The surface this binder covers, on an SH3 domain-containing protein from Wallemia, takes in the edge of a β-strand, a neighboring patch of aromatic and aliphatic side chains, and a stretch of helix and loop bearing tyrosines. The binder is a 64-residue minibinder built from a β-sheet and a helix.

Target sequence: MDLNIKDFAYNSADERYRGVYSNVASSVKTMLYDFEPENESELGVKQGQLVFIVDEFTQGWVVARRFKWFNARDDYELESVQGIIPFSYIDWEFSL

Starting design: EPILEIIDENTYILRSGDKEAIIERDKEKDIYYVNIGGLRFRFPNEDIREVLSIAAALLKALSQ

Backbone model:
Amino acid sequence: MDLNIKDFAYNSADERYRGVYSNVASSVKTMLYDFEPENESELGVKQGQLVFIVDEFTQGWVVARRFKWFNARDDYELESVQGIIPFSYIDWEFSL
Amino acid sequence: EPILEIIDENTYILRSGDKEAIIERDKEKDIYYVNIGGLRFRFPNEDIREVLSIAAALLKALSQ
Repeated sequence: MDLNIKDFAYNSADERYRGVYSNVASSVKTMLYDFEPENESELGVKQGQLVFIVDEFTQGWVVARRFKWFNARDDYELESVQGIIPFSYIDWEFSL
Repeated sequence: EPILEIIDENTYILRSGDKEAIIERDKEKDIYYVNIGGLRFRFPNEDIREVLSIAAALLKALSQ
């Protein structure tokens, strides 16, 4: 994903923001099914849960992080834990 | 491709077509918030680079 940077308050050549969007695997999707982890590398998810896809893993798996609903503030929050989930359990047609 | 507009050290806007994500830093708590598509996301443990990457993914996920 290419990004054009326009800095109204800062120089457009600012190195802090270079390459921020260049990741083919970076996407937000939802889960088609519940997934029960069998080991510590696997990420438990519920059907309909929003996930951030961090990277591809070995054939048939992706590395992901869960979004959780933060009821006290009515916000979503991205959890720090990463784990692998099955590629086929992800709704790749999802739109937010 | 989204366009990043840096308003100041606490405010960023990502735009793609007529869609936008508004990224704001709560200076007291040092937390980033992303408002997009009527939803609000909070990032207490991510730096601005991580937040912008995730915000771009959220913007891409927003349906036409």

Every structure and every verdict on binding here comes from computation, not measurement. Each mutant is made from the template, meaning the best design so far, and is compared with it.

The first mutant combines L4M and F41Y. Leu4, on the binder's first strand, touches target Leu3 and Tyr17, while Phe41, on its fifth strand, sits against target Leu50, Phe67 and Tyr76. There is reason to expect that the pair makes binding much weaker. No reliable bound structure emerges. A tyrosine hydroxyl may be unwelcome in that greasy patch, though this mutant cannot separate the edits.

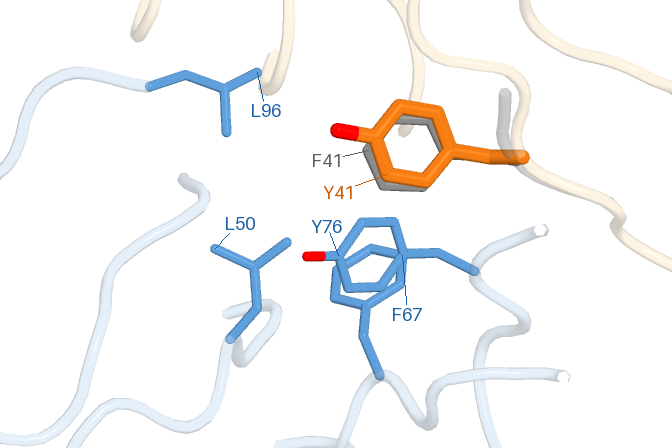
F41Y overlaid on the template's pose, with the old side chain gray, the new one orange, and target Leu50, Phe67, Tyr76 and Leu96 blue. These views use one predicted model apiece and draw its polar contacts as dashes; the text goes by what most predictions agree on, which may be fewer bonds.

A61K changes an alanine near the end of the binder's helix, whose backbone hydrogen bonds to that of target Leu96. When it comes to this edit, predicted binding gets far worse. The binder can no longer be placed with confidence, perhaps because a long, charged side chain fits poorly where the two backbones meet.

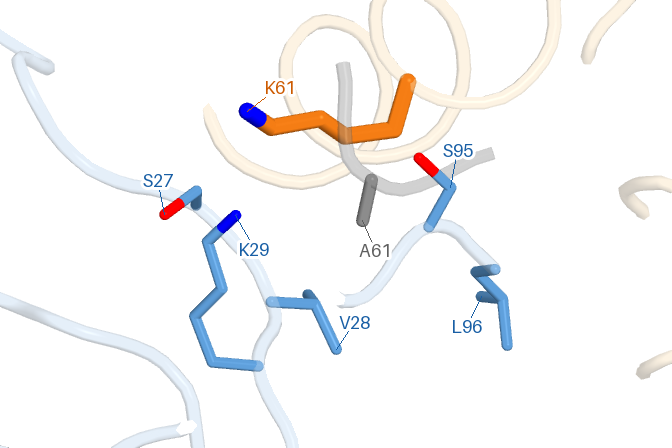
A61K beside target Ser27, Val28, Lys29, Ser95 and Leu96.

L52I and S53E sit earlier in the helix, where Leu52 leans on target Tyr17 and Ser53 only grazes target Val20 and Ser26. The predicted consequence is roughly preserved binding, so the template stays. Ile52 now touches target Leu3, and Glu53 hydrogen bonds to target Ser26. The new contacts may simply make up for the old.

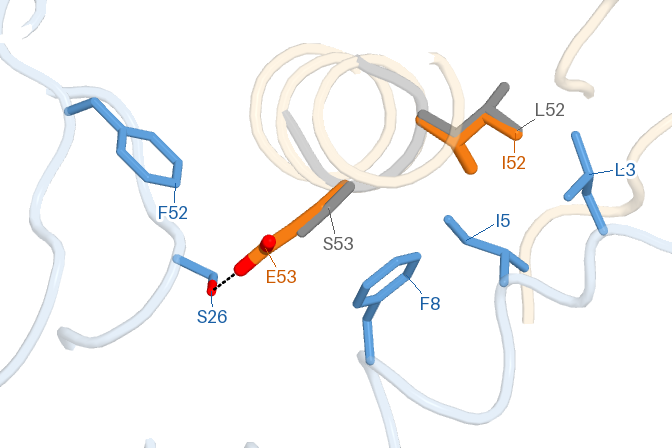
L52I and S53E, with the template overlaid on the new pose, near target Leu3, Ser26 and Phe52.

The next mutant pairs R42V with A61K, at the helix's contact with target Leu96. Binder Arg42 lies against target Phe70, Asp75 and Glu77, forms a salt bridge with Glu77, and bonds backbone to backbone with target Tyr76. The modelled complex binds far less tightly than the template and has no dependable structure. Losing the salt bridge could hurt, but A61K is damaging enough alone.

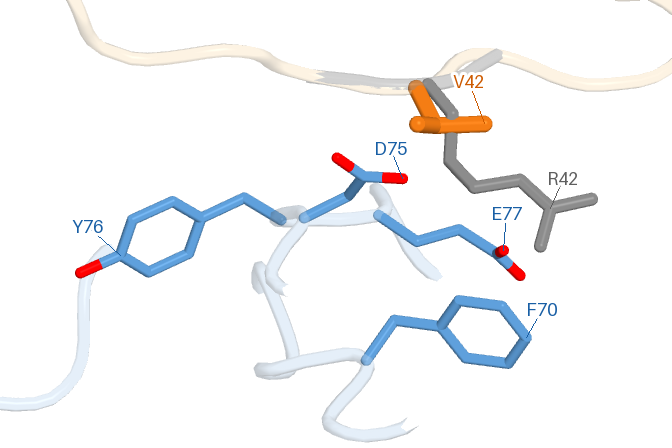
R42V overlaid on the template's pose, with target Phe70, Asp75, Tyr76 and Glu77.

L39Y and R40Y alter the fifth strand. Leu39 touches target Tyr76 and Leu96, and Arg40 makes a salt bridge with target Asp75 and a backbone hydrogen bond with Tyr76. We can expect these edits to make binding much weaker. With no trustworthy structure, crowding at position 39 and the lost charge at 40 both remain possible causes.

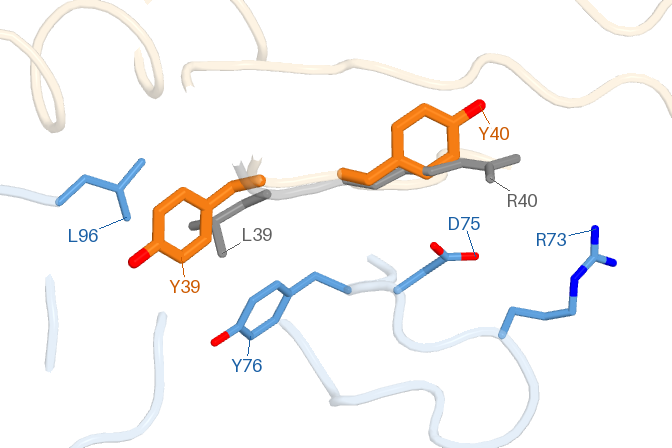
L39Y and R40Y overlaid on the template's pose, with target Arg73, Asp75, Tyr76 and Leu96.

E1S replaces the binder's first residue, a glutamate with no lasting target contact. Here, computed binding stays about where it was, and the edit is not kept. Ser1 merely brushes target Asp2 and Asn4, probably too lightly to matter.

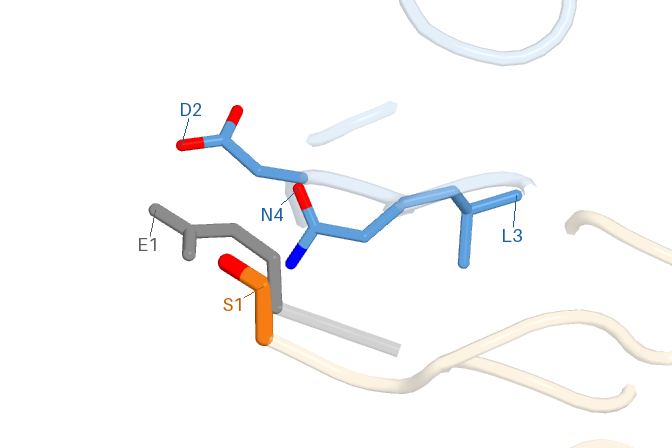
E1S near target Asp2, Leu3 and Asn4.

L4M returns, now with L14V on the second strand. Leu4 touches target Leu3 and Tyr17, and Leu14 touches target Tyr21. The expected consequence is weakened binding. Neither new residue keeps a steady contact, and the binder shifts, taking its Arg42 off target Asp75 and its Ile54 off target Leu78. One or both leucines probably help seat the sheet against the target's tyrosines.

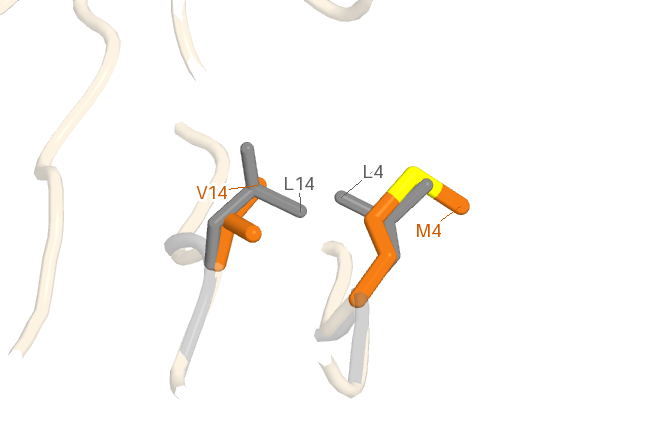
L4M and L14V, with the template overlaid on the new pose and no target residue near enough to draw.

Another mutant joins I3V to F41M. Binder Ile3 has no regular partner on the target, whereas Phe41 meets target Leu50, Phe67 and Tyr76. This complex is predicted to bind far less tightly than the template, and its arrangement is uncertain. Suspicion falls on Met41, which is hydrophobic but lacks a flat, rigid ring.

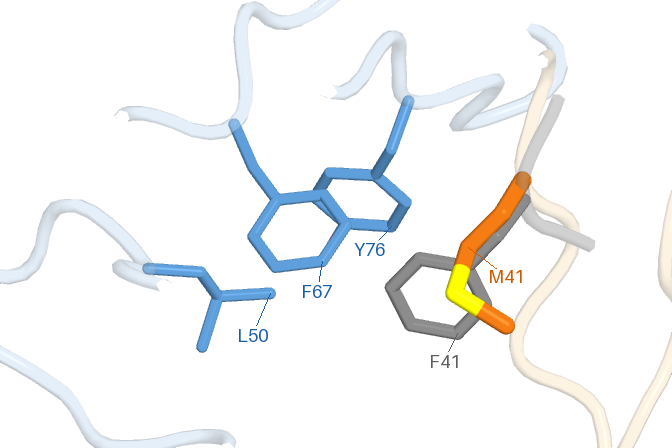
F41M with target Leu50, Phe67 and Tyr76.

E5G removes a first-strand side chain that rests on target Phe8. There is reason to expect binding that is neither much stronger nor much weaker, and the template is unchanged. Gly5 hardly reaches Phe8, while binder Ala61 now nestles against target Leu96. The glutamate's contact seems dispensable.

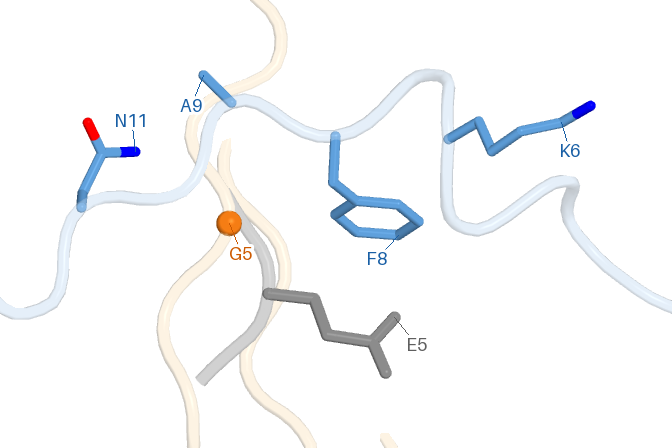
E5G near target Lys6, Phe8, Ala9 and Asn11.

F41I, on its own, puts a branched aliphatic side chain where the ring meets target Leu50, Phe67 and Tyr76. With this edit, predicted binding gets far worse, and no convincing complex forms. Hydrophobicity alone is apparently insufficient here, and the patch probably needs phenylalanine's size and shape.

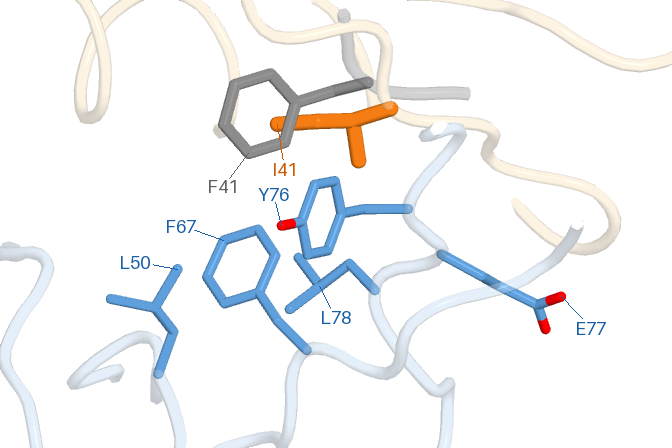
F41I with target Leu50, Phe67, Tyr76, Glu77 and Leu78.

R49L edits a helix arginine that lies along target Arg16 and hydrogen bonds to the backbone of target Arg18. The computed consequence is essentially preserved binding, and Arg49 stays. Leu49 touches target Tyr17, binder Ile6 gains a backbone hydrogen bond with target Ala9, and target Leu96 packs against binder Ala61 instead of Leu39. Gains and losses plausibly cancel.

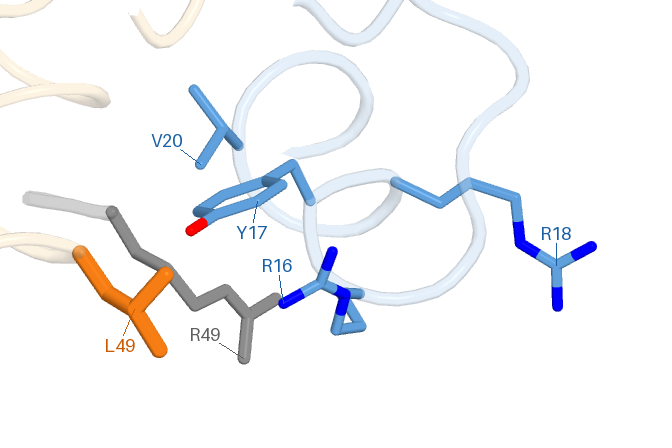
R49L with target Arg16, Tyr17, Arg18 and Val20.

E1W, at the binder's unengaged N-terminus, comes with F41M, again replacing the ring that faces target Leu50, Phe67 and Tyr76. The modelled complex binds much less tightly than the template and lacks a reliable structure. Every mutant without Phe41 has fared this way, which points to position 41 more than to the tryptophan.

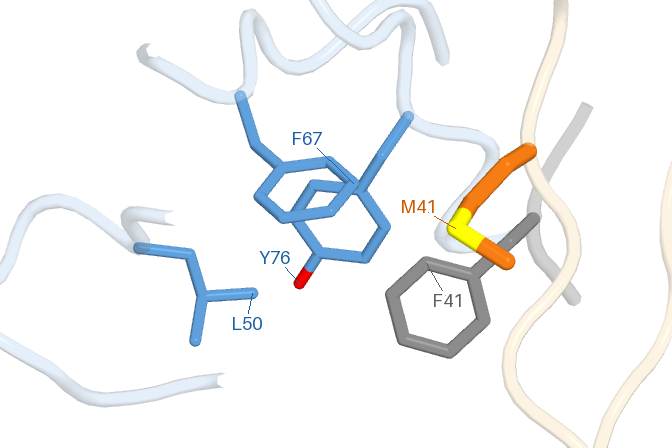
F41M in this mutant, beside target Leu50, Phe67 and Tyr76.

I3T swaps a first-strand isoleucine with no steady target contact for a smaller, polar residue. There is reason to expect that it makes binding much stronger, and this mutant becomes the template. Thr3 has no steady contact either. The binder shifts, moving its Lys29 away from the like charge of target Arg73, while its Arg42 packs against Arg73 instead of target Phe70 and Glu77. Threonine generally suits exposed strands, but the contacts do not clearly explain so large a gain.

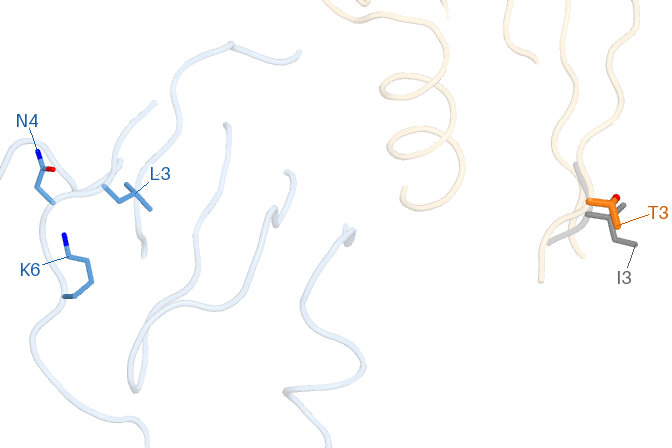
I3T near target Leu3, Asn4 and Lys6.

On this template, L39K and A61K change two residues that meet target Leu96, Leu39 by packing and Ala61 through its backbone. When it comes to this pair, predicted binding gets far worse. In a shifted pose, Lys39 touches target Tyr76. Lys61 lies against target Val28, Lys29 and Leu50, hydrogen bonds to Thr30 and forms a salt bridge with Glu93. These attractive contacts apparently do not repay the cost of accommodating the lysines.

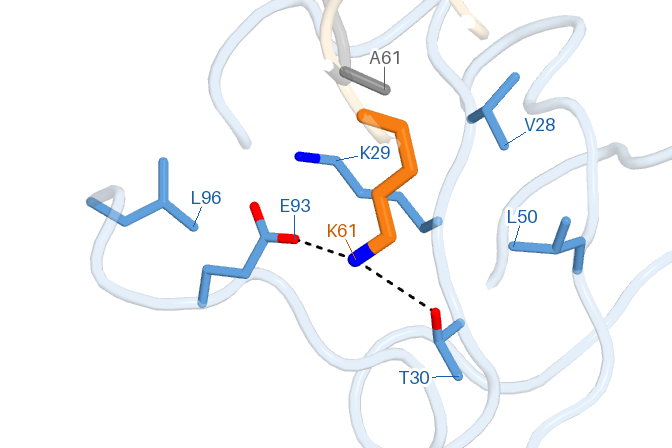
A61K among target Val28, Lys29, Thr30, Leu50, Glu93 and Leu96.

L39K is then tried alone, replacing the leucine that touches target Leu96. The predicted consequence is greatly weakened binding. Lys39 reaches target Tyr76 and Leu96, but the binder moves and its Phe43 loses target Phe67. A charge among these nonpolar neighbors probably unsettles the strand's fit.

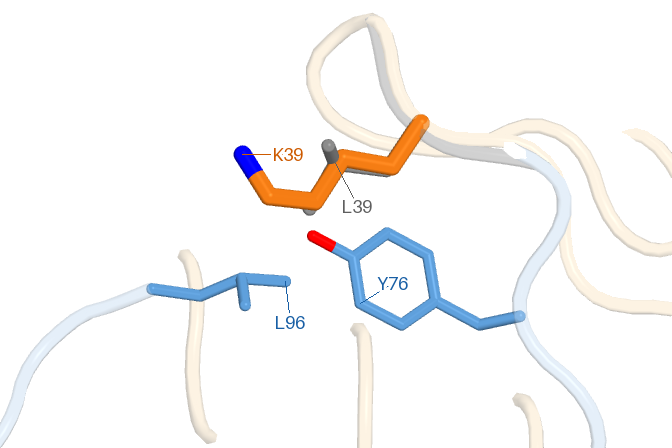
L39K, with the template overlaid on the new pose, beside target Tyr76 and Leu96.

A61S and L62V modify the end of the helix, where Ala61 bonds to the backbone of target Leu96 and Leu62 rests against that same residue. The complex is predicted to bind more tightly than the template, and both edits are carried forward. Ser61 keeps the backbone bond and adds a hydrogen bond to the backbone of target Val28, and both new residues touch Leu96. Further off, binder Arg42 regains its packing with target Glu77 and adds a backbone bond with target Leu78, while binder Asn45 hydrogen bonds to target Ser80. A small hydroxyl may suit a spot where lysine is too large, though neither edit is tested alone.

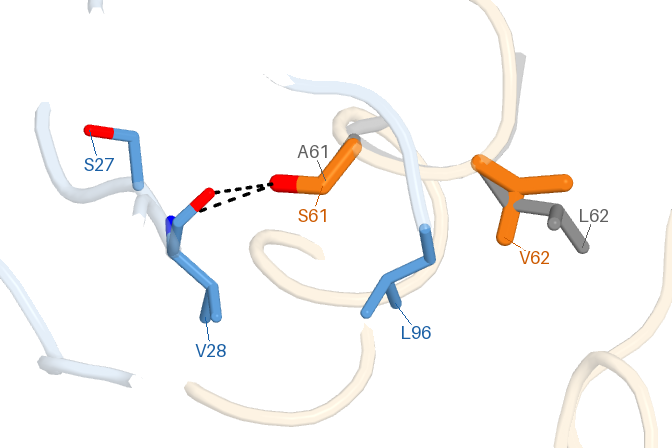
A61S and L62V, with the template overlaid on the new pose, beside target Ser27, Val28 and Leu96.

R40K and R42N replace the fifth strand's arginines, both backbone-bonded to target Tyr76 and touching target Asp75. Arg42 also contacts target Arg73 and Leu78 and holds the salt bridge with Glu77. We can expect this pair to make binding much weaker. No dependable structure results. Asparagine cannot form that salt bridge, which is a plausible cause, but the lysine may contribute too.

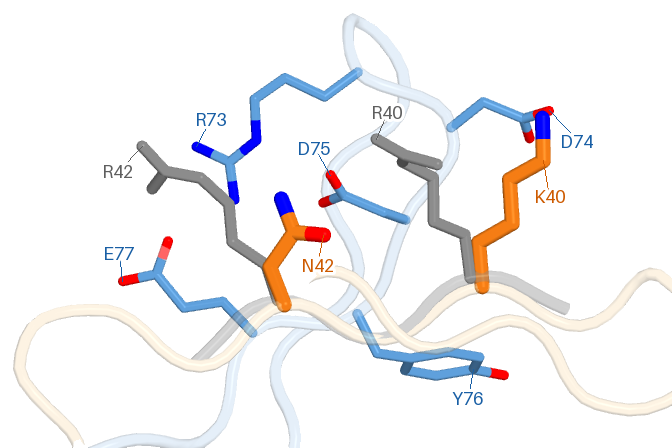
R40K and R42N overlaid on the template's pose, with target Arg73, Asp75, Tyr76 and Glu77.

F43R and I48F change a fifth-strand ring lying on target Phe67 and Leu78 and a helix residue touching target Tyr17. With these edits, computed binding gets far worse, and the binder's position becomes uncertain. Arginine may bring an unpaired charge into a nonpolar patch, and the bulkier Phe48 might crowd its surroundings.

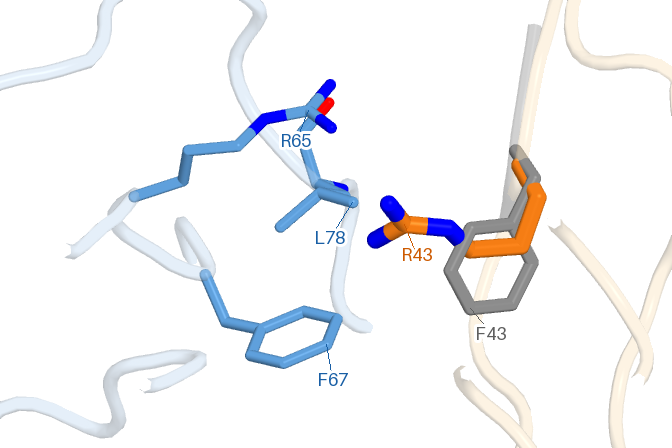
F43R overlaid on the template's pose, with target Arg65, Phe67 and Leu78.

The best design overall carries I3T, A61S and L62V, and is predicted to bind far better than the starting design, with a confidently modelled interface.

Final design: EPTLEIIDENTYILRSGDKEAIIERDKEKDIYYVNIGGLRFRFPNEDIREVLSIAAALLKSVSQ

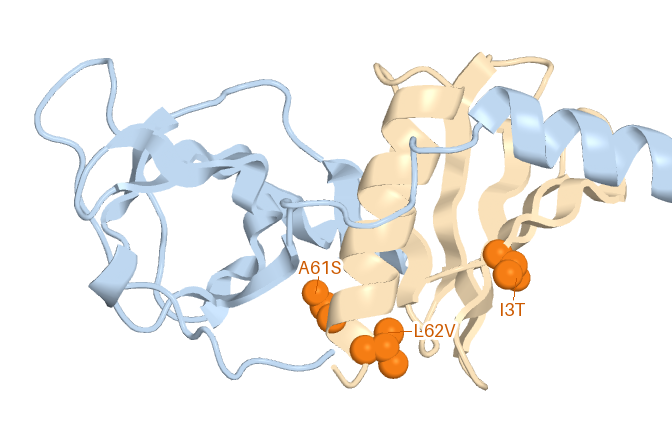
The final complex, with the target pale blue, the binder pale orange, and the side chains changed by I3T, A61S and L62V as orange spheres.

The predictions favor a binder whose fifth strand pairs with the target's backbone at Tyr76 and Leu78. Along that strand they favor Phe41 against target Leu50, Phe67 and Tyr76, flanked by nonpolar Leu39 and Phe43, with Arg40 and Arg42 facing target Asp75 and Glu77. Single edits support the choices at binder positions 39 and 41, while the case for 40, 42 and 43 rests on paired edits.

Elsewhere, the models favor binder leucines at 4 and 14 against target Tyr17 and Tyr21, threonine at 3 for reasons that remain unclear, and a small residue at 61, best of all serine with valine at 62. Binder positions 1, 5, 49, 52 and 53 each tolerate some change. The things to avoid are lysine at 39 or 61, loss of the phenylalanine at 41 and, more tentatively, a charge at 43 or removal of the strand's arginines.